Q: The target is a STAS domain-containing protein from Cytophagales, possibly just one domain of it.

Target sequence: MTNKVEIAQDHLLSKSCIKFTFHGKFTTEVCHQAVVEFNKKFQNSPAPFNFLWDCTPMAGFDLAARKEWITFLQSLEGKLGKVNVISDNIVTRGSARLLLKLFGLEGEVYKNYEEILQDKKGVNLNAA

Starting nanobody: QVQLVESGGGLVQAGGSLRLSCAVSGRSISDYGIGWFRQAPGKEREFVAGIIPKIDFTYVADSAKGRFTISRDNAKNSVYLQMDSLKPEDTALYYCAAIDKYLFIPGGPPSEYDYWGQGTQVTVSS

Predicted structure:
Amino acid sequence: MTNKVEIAQDHLLSKSCIKFTFHGKFTTEVCHQAVVEFNKKFQNSPAPFNFLWDCTPMAGFDLAARKEWITFLQSLEGKLGKVNVISDNIVTRGSARLLLKLFGLEGEVYKNYEEILQDKKGVNLNAA
Amino acid sequence: QVQLVESGGGLVQAGGSLRLSCAVSGRSISDYGIGWFRQAPGKEREFVAGIIPKIDFTYVADSAKGRFTISRDNAKNSVYLQMDSLKPEDTALYYCAAIDKYLFIPGGPPSEYDYWGQGTQVTVSS
Repeated sequence: MTNKVEIAQDHLLSKSCIKFTFHGKFTTEVCHQAVVEFNKKFQNSPAPFNFLWDCTPMAGFDLAARKEWITFLQSLEGKLGKVNVISDNIVTRGSARLLLKLFGLEGEVYKNYEEILQDKKGVNLNAA
Repeated sequence: QVQLVESGGGLVQAGGSLRLSCAVSGRSISDYGIGWFRQAPGKEREFVAGIIPKIDFTYVADSAKGRFTISRDNAKNSVYLQMDSLKPEDTALYYCAAIDKYLFIPGGPPSEYDYWGQGTQVTVSS
């Protein structure tokens, strides 16, 4: 199992976003590499940045890594749009909700993709 | 620059109540997560309750859940710990401490906090 964050342009419900997929343990080394990769790929892209943090394959995180991620988010103040988070782990979801509230970010924290579809207003999986 | 001063401690009978105050000066409490910690003689300092005033987030440790309530008063730049149903094992020196609001973690260790008060003694007699 390789600890890493994959970063790519993607879509959520037909809306453009930058997807971060967190694999394994989120360490300070992994966080640093993710920040460098983001800046390399997207530093010249127009704001606002809409994020999807897919934490489904995440096995945990270090407190030091969380501190660095917070520093990264602070460097993007004023440039963030919506931040949606997916995790099947209650601790990870709680941590993400706290961060979203502290930064005043739009977006939600979900267990999985199905919950996103059920929660979005006007989205009907069974529309006739 | 940032200073925290606890007050409200004292001697109380088991089953009684006390209200501790943490007055903060130098900076707004909205910049911080504020934690209450306690240390009994011969014991390690332990987290009791915490608050992030900016977002109205509160957390109370399991040992105090249902008995203690944490709150704030922004106008007085103060945080309060209401302690009800006090037990002899609650006897300790109680400290308030401050950490940058972004770094607050519920139940986080005392080593993460940057600013500390000098403490207020709570003694619960049987």

What is the site like?

A: It is mostly helical, with hydrophobic side chains alongside basic ones. Every structure and binding outcome here is computationally predicted rather than measured. Numbered sequentially along each chain, the binder's CDR2 residues Ile52, Ile55 and Phe57 cover target Leu98, Lys101 and Leu102, while CDR3 reaches target Leu63, Lys67, Ile70, Leu102 and Phe103. Each round is compared with the parent, the best design so far.

Q: Could Tyr102→Ile in CDR3 cost the binder some of its grip?

A: Yes, the predicted grip loosens greatly. Isoleucine keeps tyrosine's contacts with target Ile70, Leu102 and Phe103, adding Leu99 and a backbone hydrogen bond to Arg66. However, binder Ile105 loses target Leu63, so local gains need not improve the whole interface.

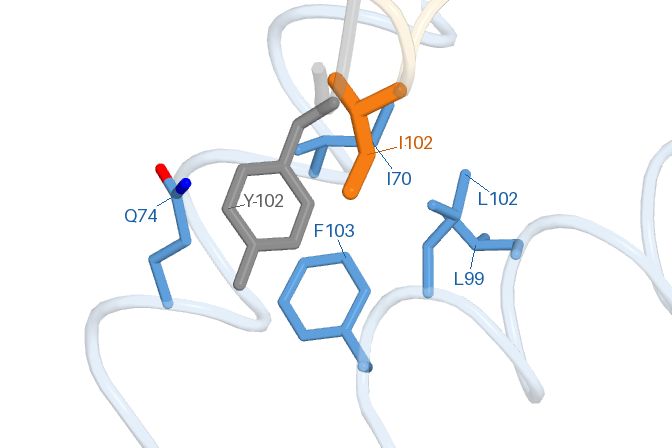
Tyr102→Ile, old side chain gray and new orange, with target Ile70, Leu99, Leu102 and Phe103 in blue. These views use one predicted model apiece and draw its polar contacts as dashes; the text follows the consensus of the predictions, so the two can differ.

Q: So if I introduce Tyr102→Trp, does binding go down?

A: Yes, predicted binding drops. Tryptophan keeps the same hydrophobic partners and adds a backbone hydrogen bond to target Arg66. The contacts don't explain the loss; the larger ring may fit less comfortably.

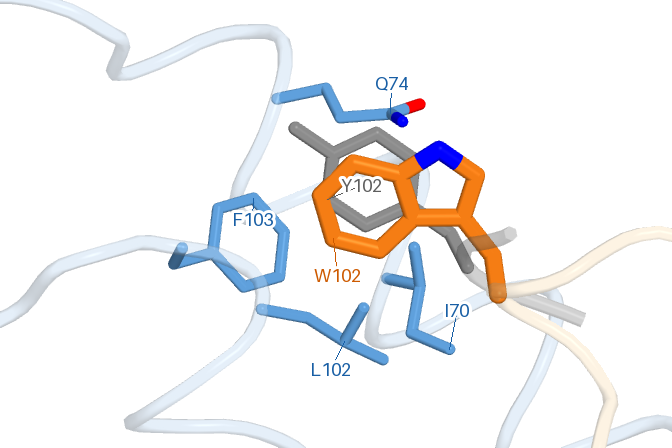
Tyr102→Trp with target Ile70, Leu102 and Phe103.

Q: What is the expected effect of combining Gly33→Ala, Ile55→Leu and Ile105→Leu?

A: It is expected to diminish binding sharply. In the parent, CDR1's Gly33 has no stable contact, Ile55 meets target Lys101 and Leu102, and Ile105 meets target Leu63. The variant cannot be placed reliably, and no single mutation can be blamed.

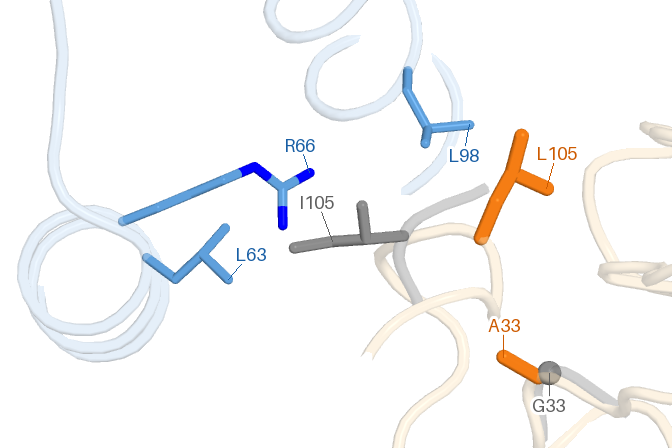
Ile105→Leu and Gly33→Ala overlaid on the parent's pose, with target Leu63, Arg66 and Leu98.

Q: Could Phe104→Leu weaken the grip?

A: Yes, the modelled grip loosens. Both side chains at this CDR3 position only graze target Arg66 and Leu98, so the ring may matter more for loop shape than for direct contact.

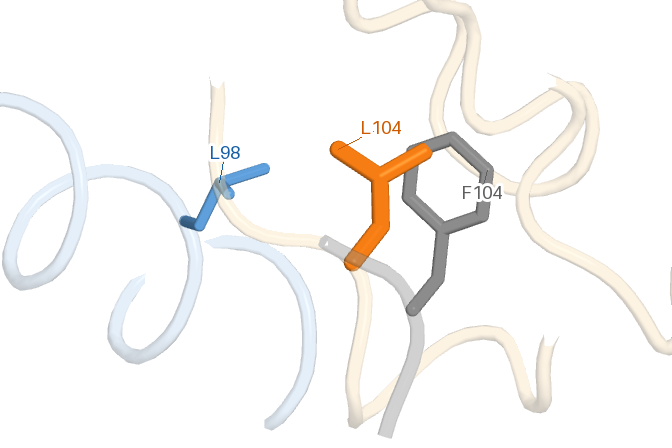
Phe104→Leu beside target Leu98.

Q: If I introduce Leu103→Val, Phe104→Pro and Ile105→Leu, does binding go down?

A: Yes, computed binding drops steeply, with no dependable pose. This CDR3 stretch rests against target Lys67 and Leu63 in the parent. Proline might distort it, but the mutations' effects cannot be separated.

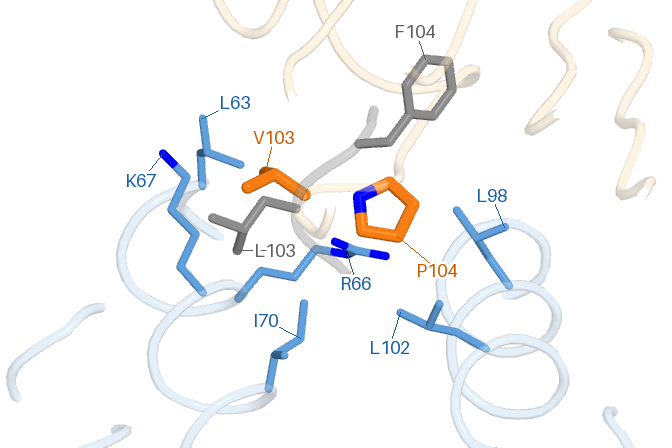
Leu103→Val and Phe104→Pro with target Leu63, Arg66, Lys67 and Leu98.

Q: What should I expect from Phe104→Ile?

A: It is expected to diminish binding. The faint contact with target Arg66 remains, while that with Leu98 disappears. Hydrophobicity alone seems insufficient to replace the ring.

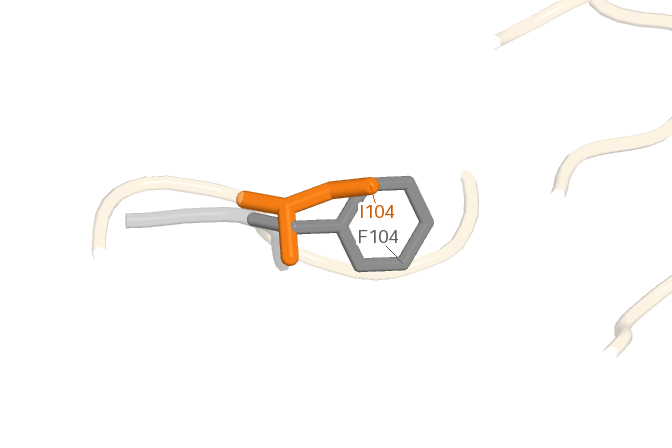
Phe104→Ile, with no target residue near enough to draw.

Q: Could Lys101→Val, Tyr102→Leu and Ile105→Trp cost the binder some grip?

A: Yes, the predicted grip loosens severely. The original residues together cover target Leu63, Ile70, Leu102 and Phe103, and no trustworthy arrangement replaces theirs. Losing tyrosine plausibly contributes, given the earlier rounds.

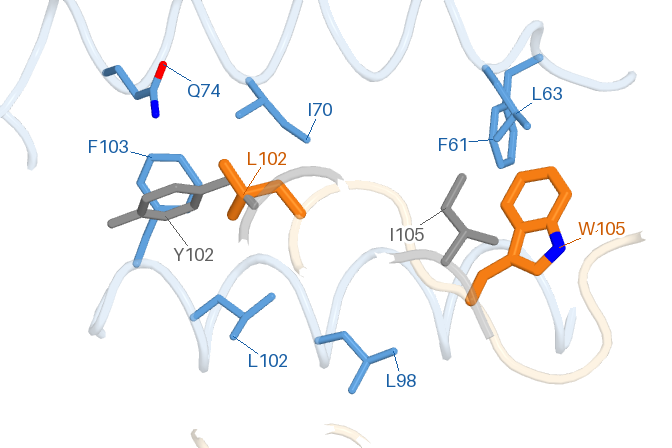
Tyr102→Leu and Ile105→Trp with target Phe61, Leu63, Ile70, Leu102 and Phe103.

Q: So if I introduce Ile105→Asp, does binding go down?

A: No, predicted binding holds about steady, and the parent stays. Packing against target Leu63 gives way to a salt bridge with Arg66 and a hydrogen bond to Ser95. These polar contacts apparently offset the lost hydrophobic one.

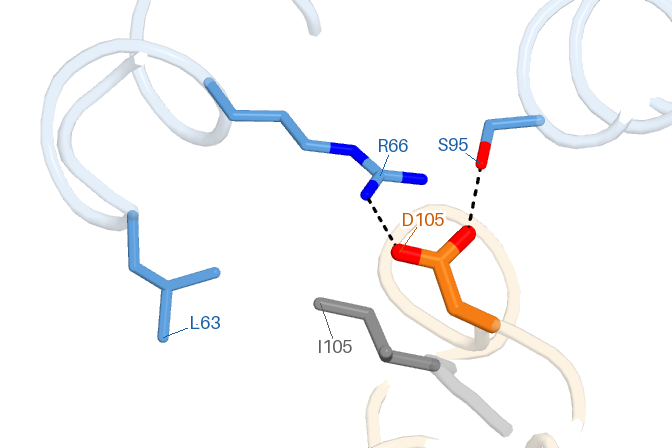
Ile105→Asp with target Leu63, Arg66 and Ser95.

Q: In short, what is the expected effect of Leu103→Gln?

A: Essentially none is expected, and the mutation is not kept. Glutamine lies against target Lys67 as leucine does, suggesting that this contact tolerates a polar tip.

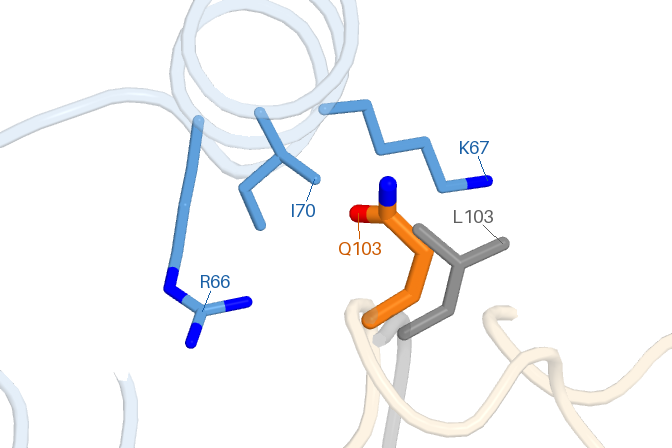
Leu103→Gln with target Arg66, Lys67 and Ile70.

Q: Could Tyr102→Asn loosen the grip?

A: Yes, the computed grip is far weaker, and the pose becomes uncertain. Small, polar asparagine probably cannot cover target Ile70, Leu102 and Phe103 as tyrosine's ring does.

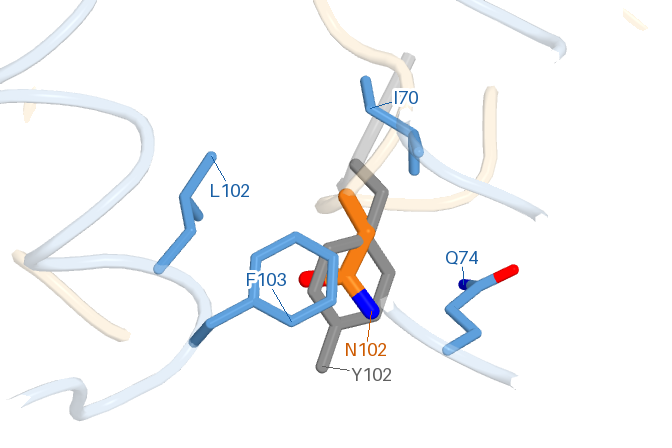
Tyr102→Asn with target Ile70, Leu102 and Phe103.

Q: If I put Lys101→Met into the binder, does binding go down?

A: No, it holds roughly steady in the prediction, leaving the parent unchanged. Lysine leans on target Leu102, whereas methionine only brushes it. The positive charge appears dispensable.

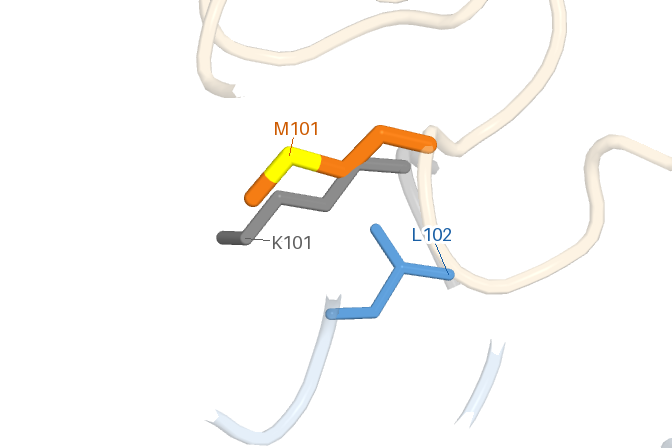
Binder Lys101→Met beside target Leu102.

Q: What is the expected effect of Phe104→Glu?

A: It is expected to diminish binding greatly. Phenylalanine's light contacts with target Arg66 and Leu98 give way to a complex with no reliable pose. An acid might seem a good match for the arginine, yet it fares worse than leucine or isoleucine, perhaps because the loop needs a nonpolar group here to hold its shape.

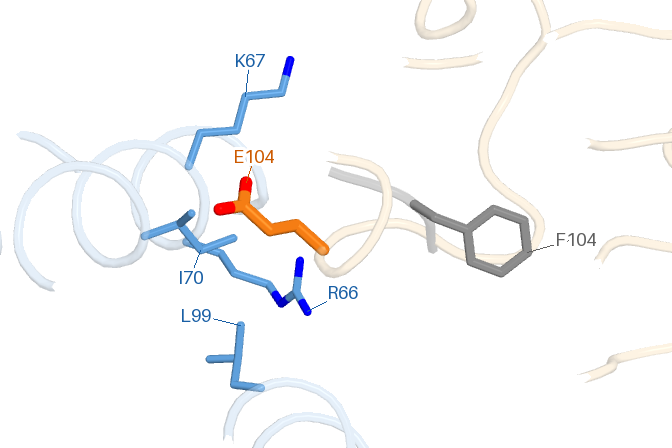
Phe104→Glu overlaid on the parent's pose, with target Arg66, Lys67, Ile70 and Leu99.

Q: Could Lys101→Tyr in CDR3 cost the binder some of its grip?

A: Yes, the modelled grip loosens. The new tyrosine contacts target Leu102 as lysine does, but binder Tyr102 loses its own contact with that leucine. The bulky ring may crowd its neighbor.

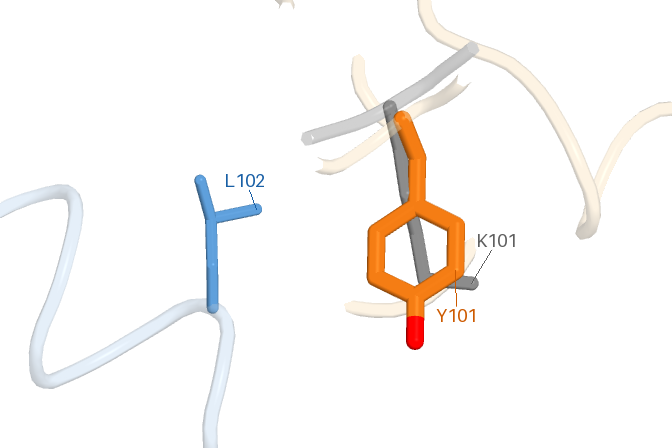
Binder Lys101→Tyr beside target Leu102.

Q: So if I give the binder Ile55→Lys, Lys101→Gly and Tyr102→His, does binding go down?

A: Yes, predicted binding falls a long way, and the binder's placement is doubtful. All three original residues touch target Leu102. The new lysine could repel target Lys101, glycine could slacken CDR3, and histidine is smaller and more polar than tyrosine, but their shares in the loss are unknown.

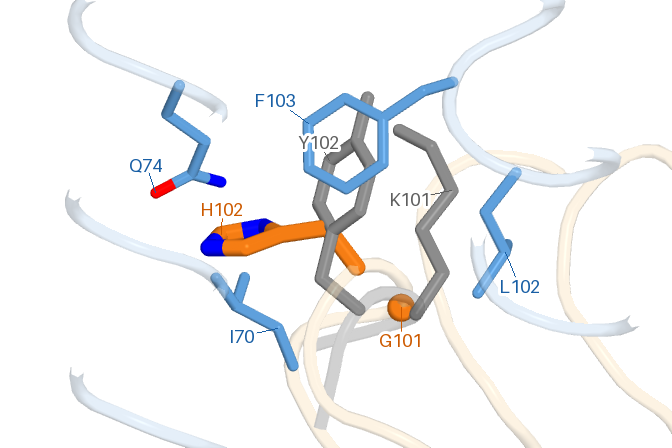
Binder Tyr102→His and Lys101→Gly overlaid on the parent's pose, with target Ile70, Leu102 and Phe103.

Q: What effect is expected from Ile52→Leu, Tyr102→His and Leu103→Phe together?

A: They are expected to diminish binding heavily. In the parent, Ile52 rests on target Leu98 and Leu102, Tyr102 on the hydrophobic patch around Phe103, and Leu103 on Lys67. No convincing pose emerges for the variant. Replacing tyrosine is again a suspect, though the other mutations may contribute.

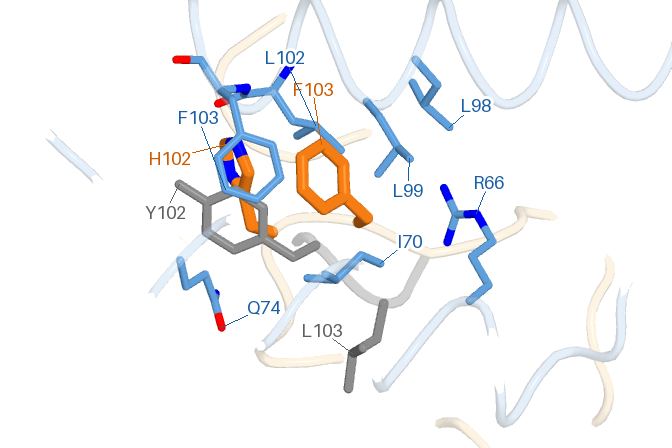
Tyr102→His and Leu103→Phe overlaid on the parent's pose, with target Arg66, Ile70, Leu102 and Phe103.

Q: Could Ile55→Phe, Phe57→Ser and Pro106→Ser weaken the grip?

A: Yes, the computed grip loosens drastically, leaving the new contacts uncertain. In the parent, Ile55 covers target Lys101 and Leu102, while Phe57 lies on target Leu98 and CDR3's Pro106 grazes it. Two serines would probably strip nonpolar cover from that leucine, although no mutation is isolated here.

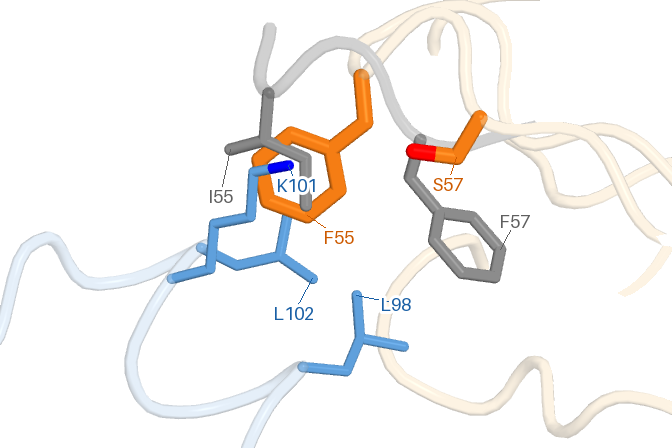
Ile55→Phe and Phe57→Ser with target Leu98, Lys101 and Leu102.

Q: If I introduce Gly33→Ala, Lys101→Pro and Ile105→Leu into the binder, does binding go down?

A: No, predicted binding goes up, and this variant becomes the parent. Leu105 settles against target Phe61, Arg66 and Ser95, where isoleucine met Leu63. Pro101 touches target Leu102 more lightly than lysine, and Ala33, like glycine, has no lasting contact. Proline may stiffen CDR3 in a useful shape, but this round alone cannot divide the credit.

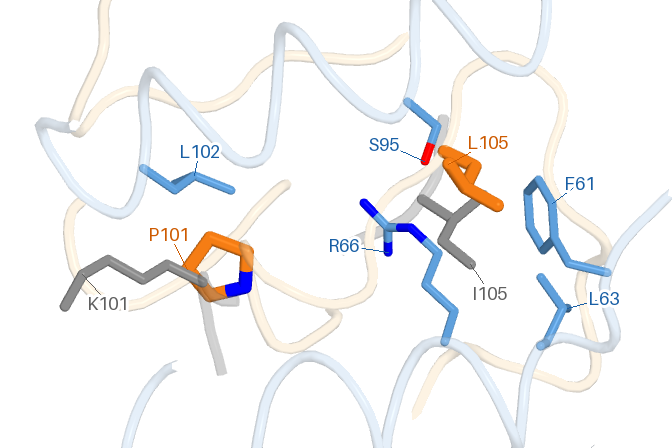
Binder Ile105→Leu and Lys101→Pro with target Phe61, Leu63, Arg66, Ser95 and Leu102.

Q: What is the expected effect of Ile55→Leu on that parent?

A: It is expected to enhance binding, and the mutation is kept. Leucine meets target Lys101 and Leu102 just as isoleucine does. Compared with the parent, binder Ile52 gains a contact with target Leu98, while binder Leu105 loses target Ser95. The different branching may let CDR2 sit more snugly.

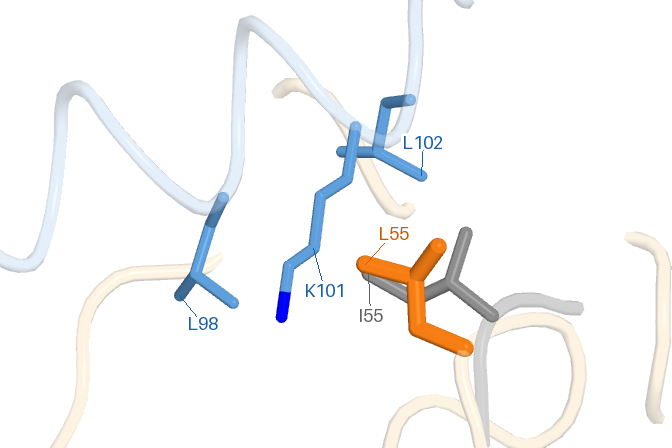
Ile55→Leu with target Leu98, Lys101 and Leu102.

Q: Which design is best overall?

A: The one carrying Gly33→Ala, Ile55→Leu, Lys101→Pro and Ile105→Leu. It is predicted to bind far better than the starting nanobody, and its interface is modelled with confidence.

Final nanobody: QVQLVESGGGLVQAGGSLRLSCAVSGRSISDYAIGWFRQAPGKEREFVAGIIPKLDFTYVADSAKGRFTISRDNAKNSVYLQMDSLKPEDTALYYCAAIDPYLFLPGGPPSEYDYWGQGTQVTVSS

It differs from the third round's variant, which fares very poorly, only by Lys101→Pro. Proline therefore makes the difference in this combination, plausibly through loop shape, though its effect without the other three mutations is unknown.

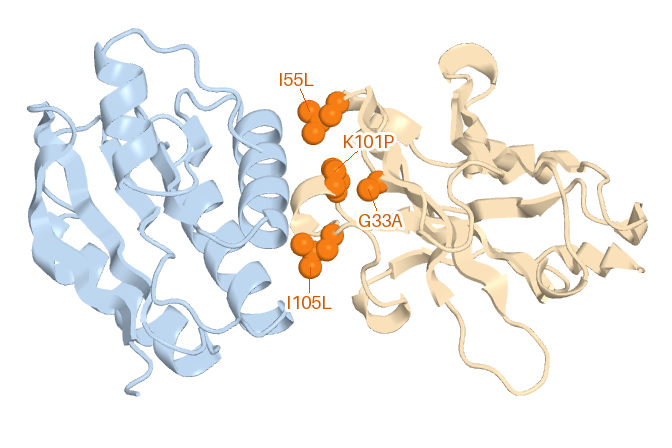
The final complex, target pale blue and binder pale orange, with side chains that differ from the start as orange spheres.

Q: So what does this target want from a binder?

A: The predictions favor closely fitted, mostly nonpolar cover from CDR2 and CDR3. Binder Tyr102 is central: it lies against target Ile70, Leu102 and Phe103, makes a backbone hydrogen bond to Arg66, and hydrogen-bonds to the backbone of Leu102. Every variant that replaces it fares worse. In CDR2, hydrophobic Ile52 and Phe57 cover target Leu98, and Leu55 covers target Lys101 and Leu102.

Elsewhere in CDR3, the predictions favor Pro101 against target Leu102, together with Leu105 against target Phe61 and Arg66. Binder Pro106 meets target Leu98, while Pro109 and Glu112 meet target Leu63. Binder position 103 accepts leucine or glutamine beside target Lys67, and position 104 prefers phenylalanine despite its slight contact.

They argue against a bulky ring at binder position 101, an aliphatic or acidic side chain at 104, and any substitute tried for Tyr102. Nor do they reward a new salt bridge for its own sake: aspartate at 105 pairs with target Arg66 and only breaks even.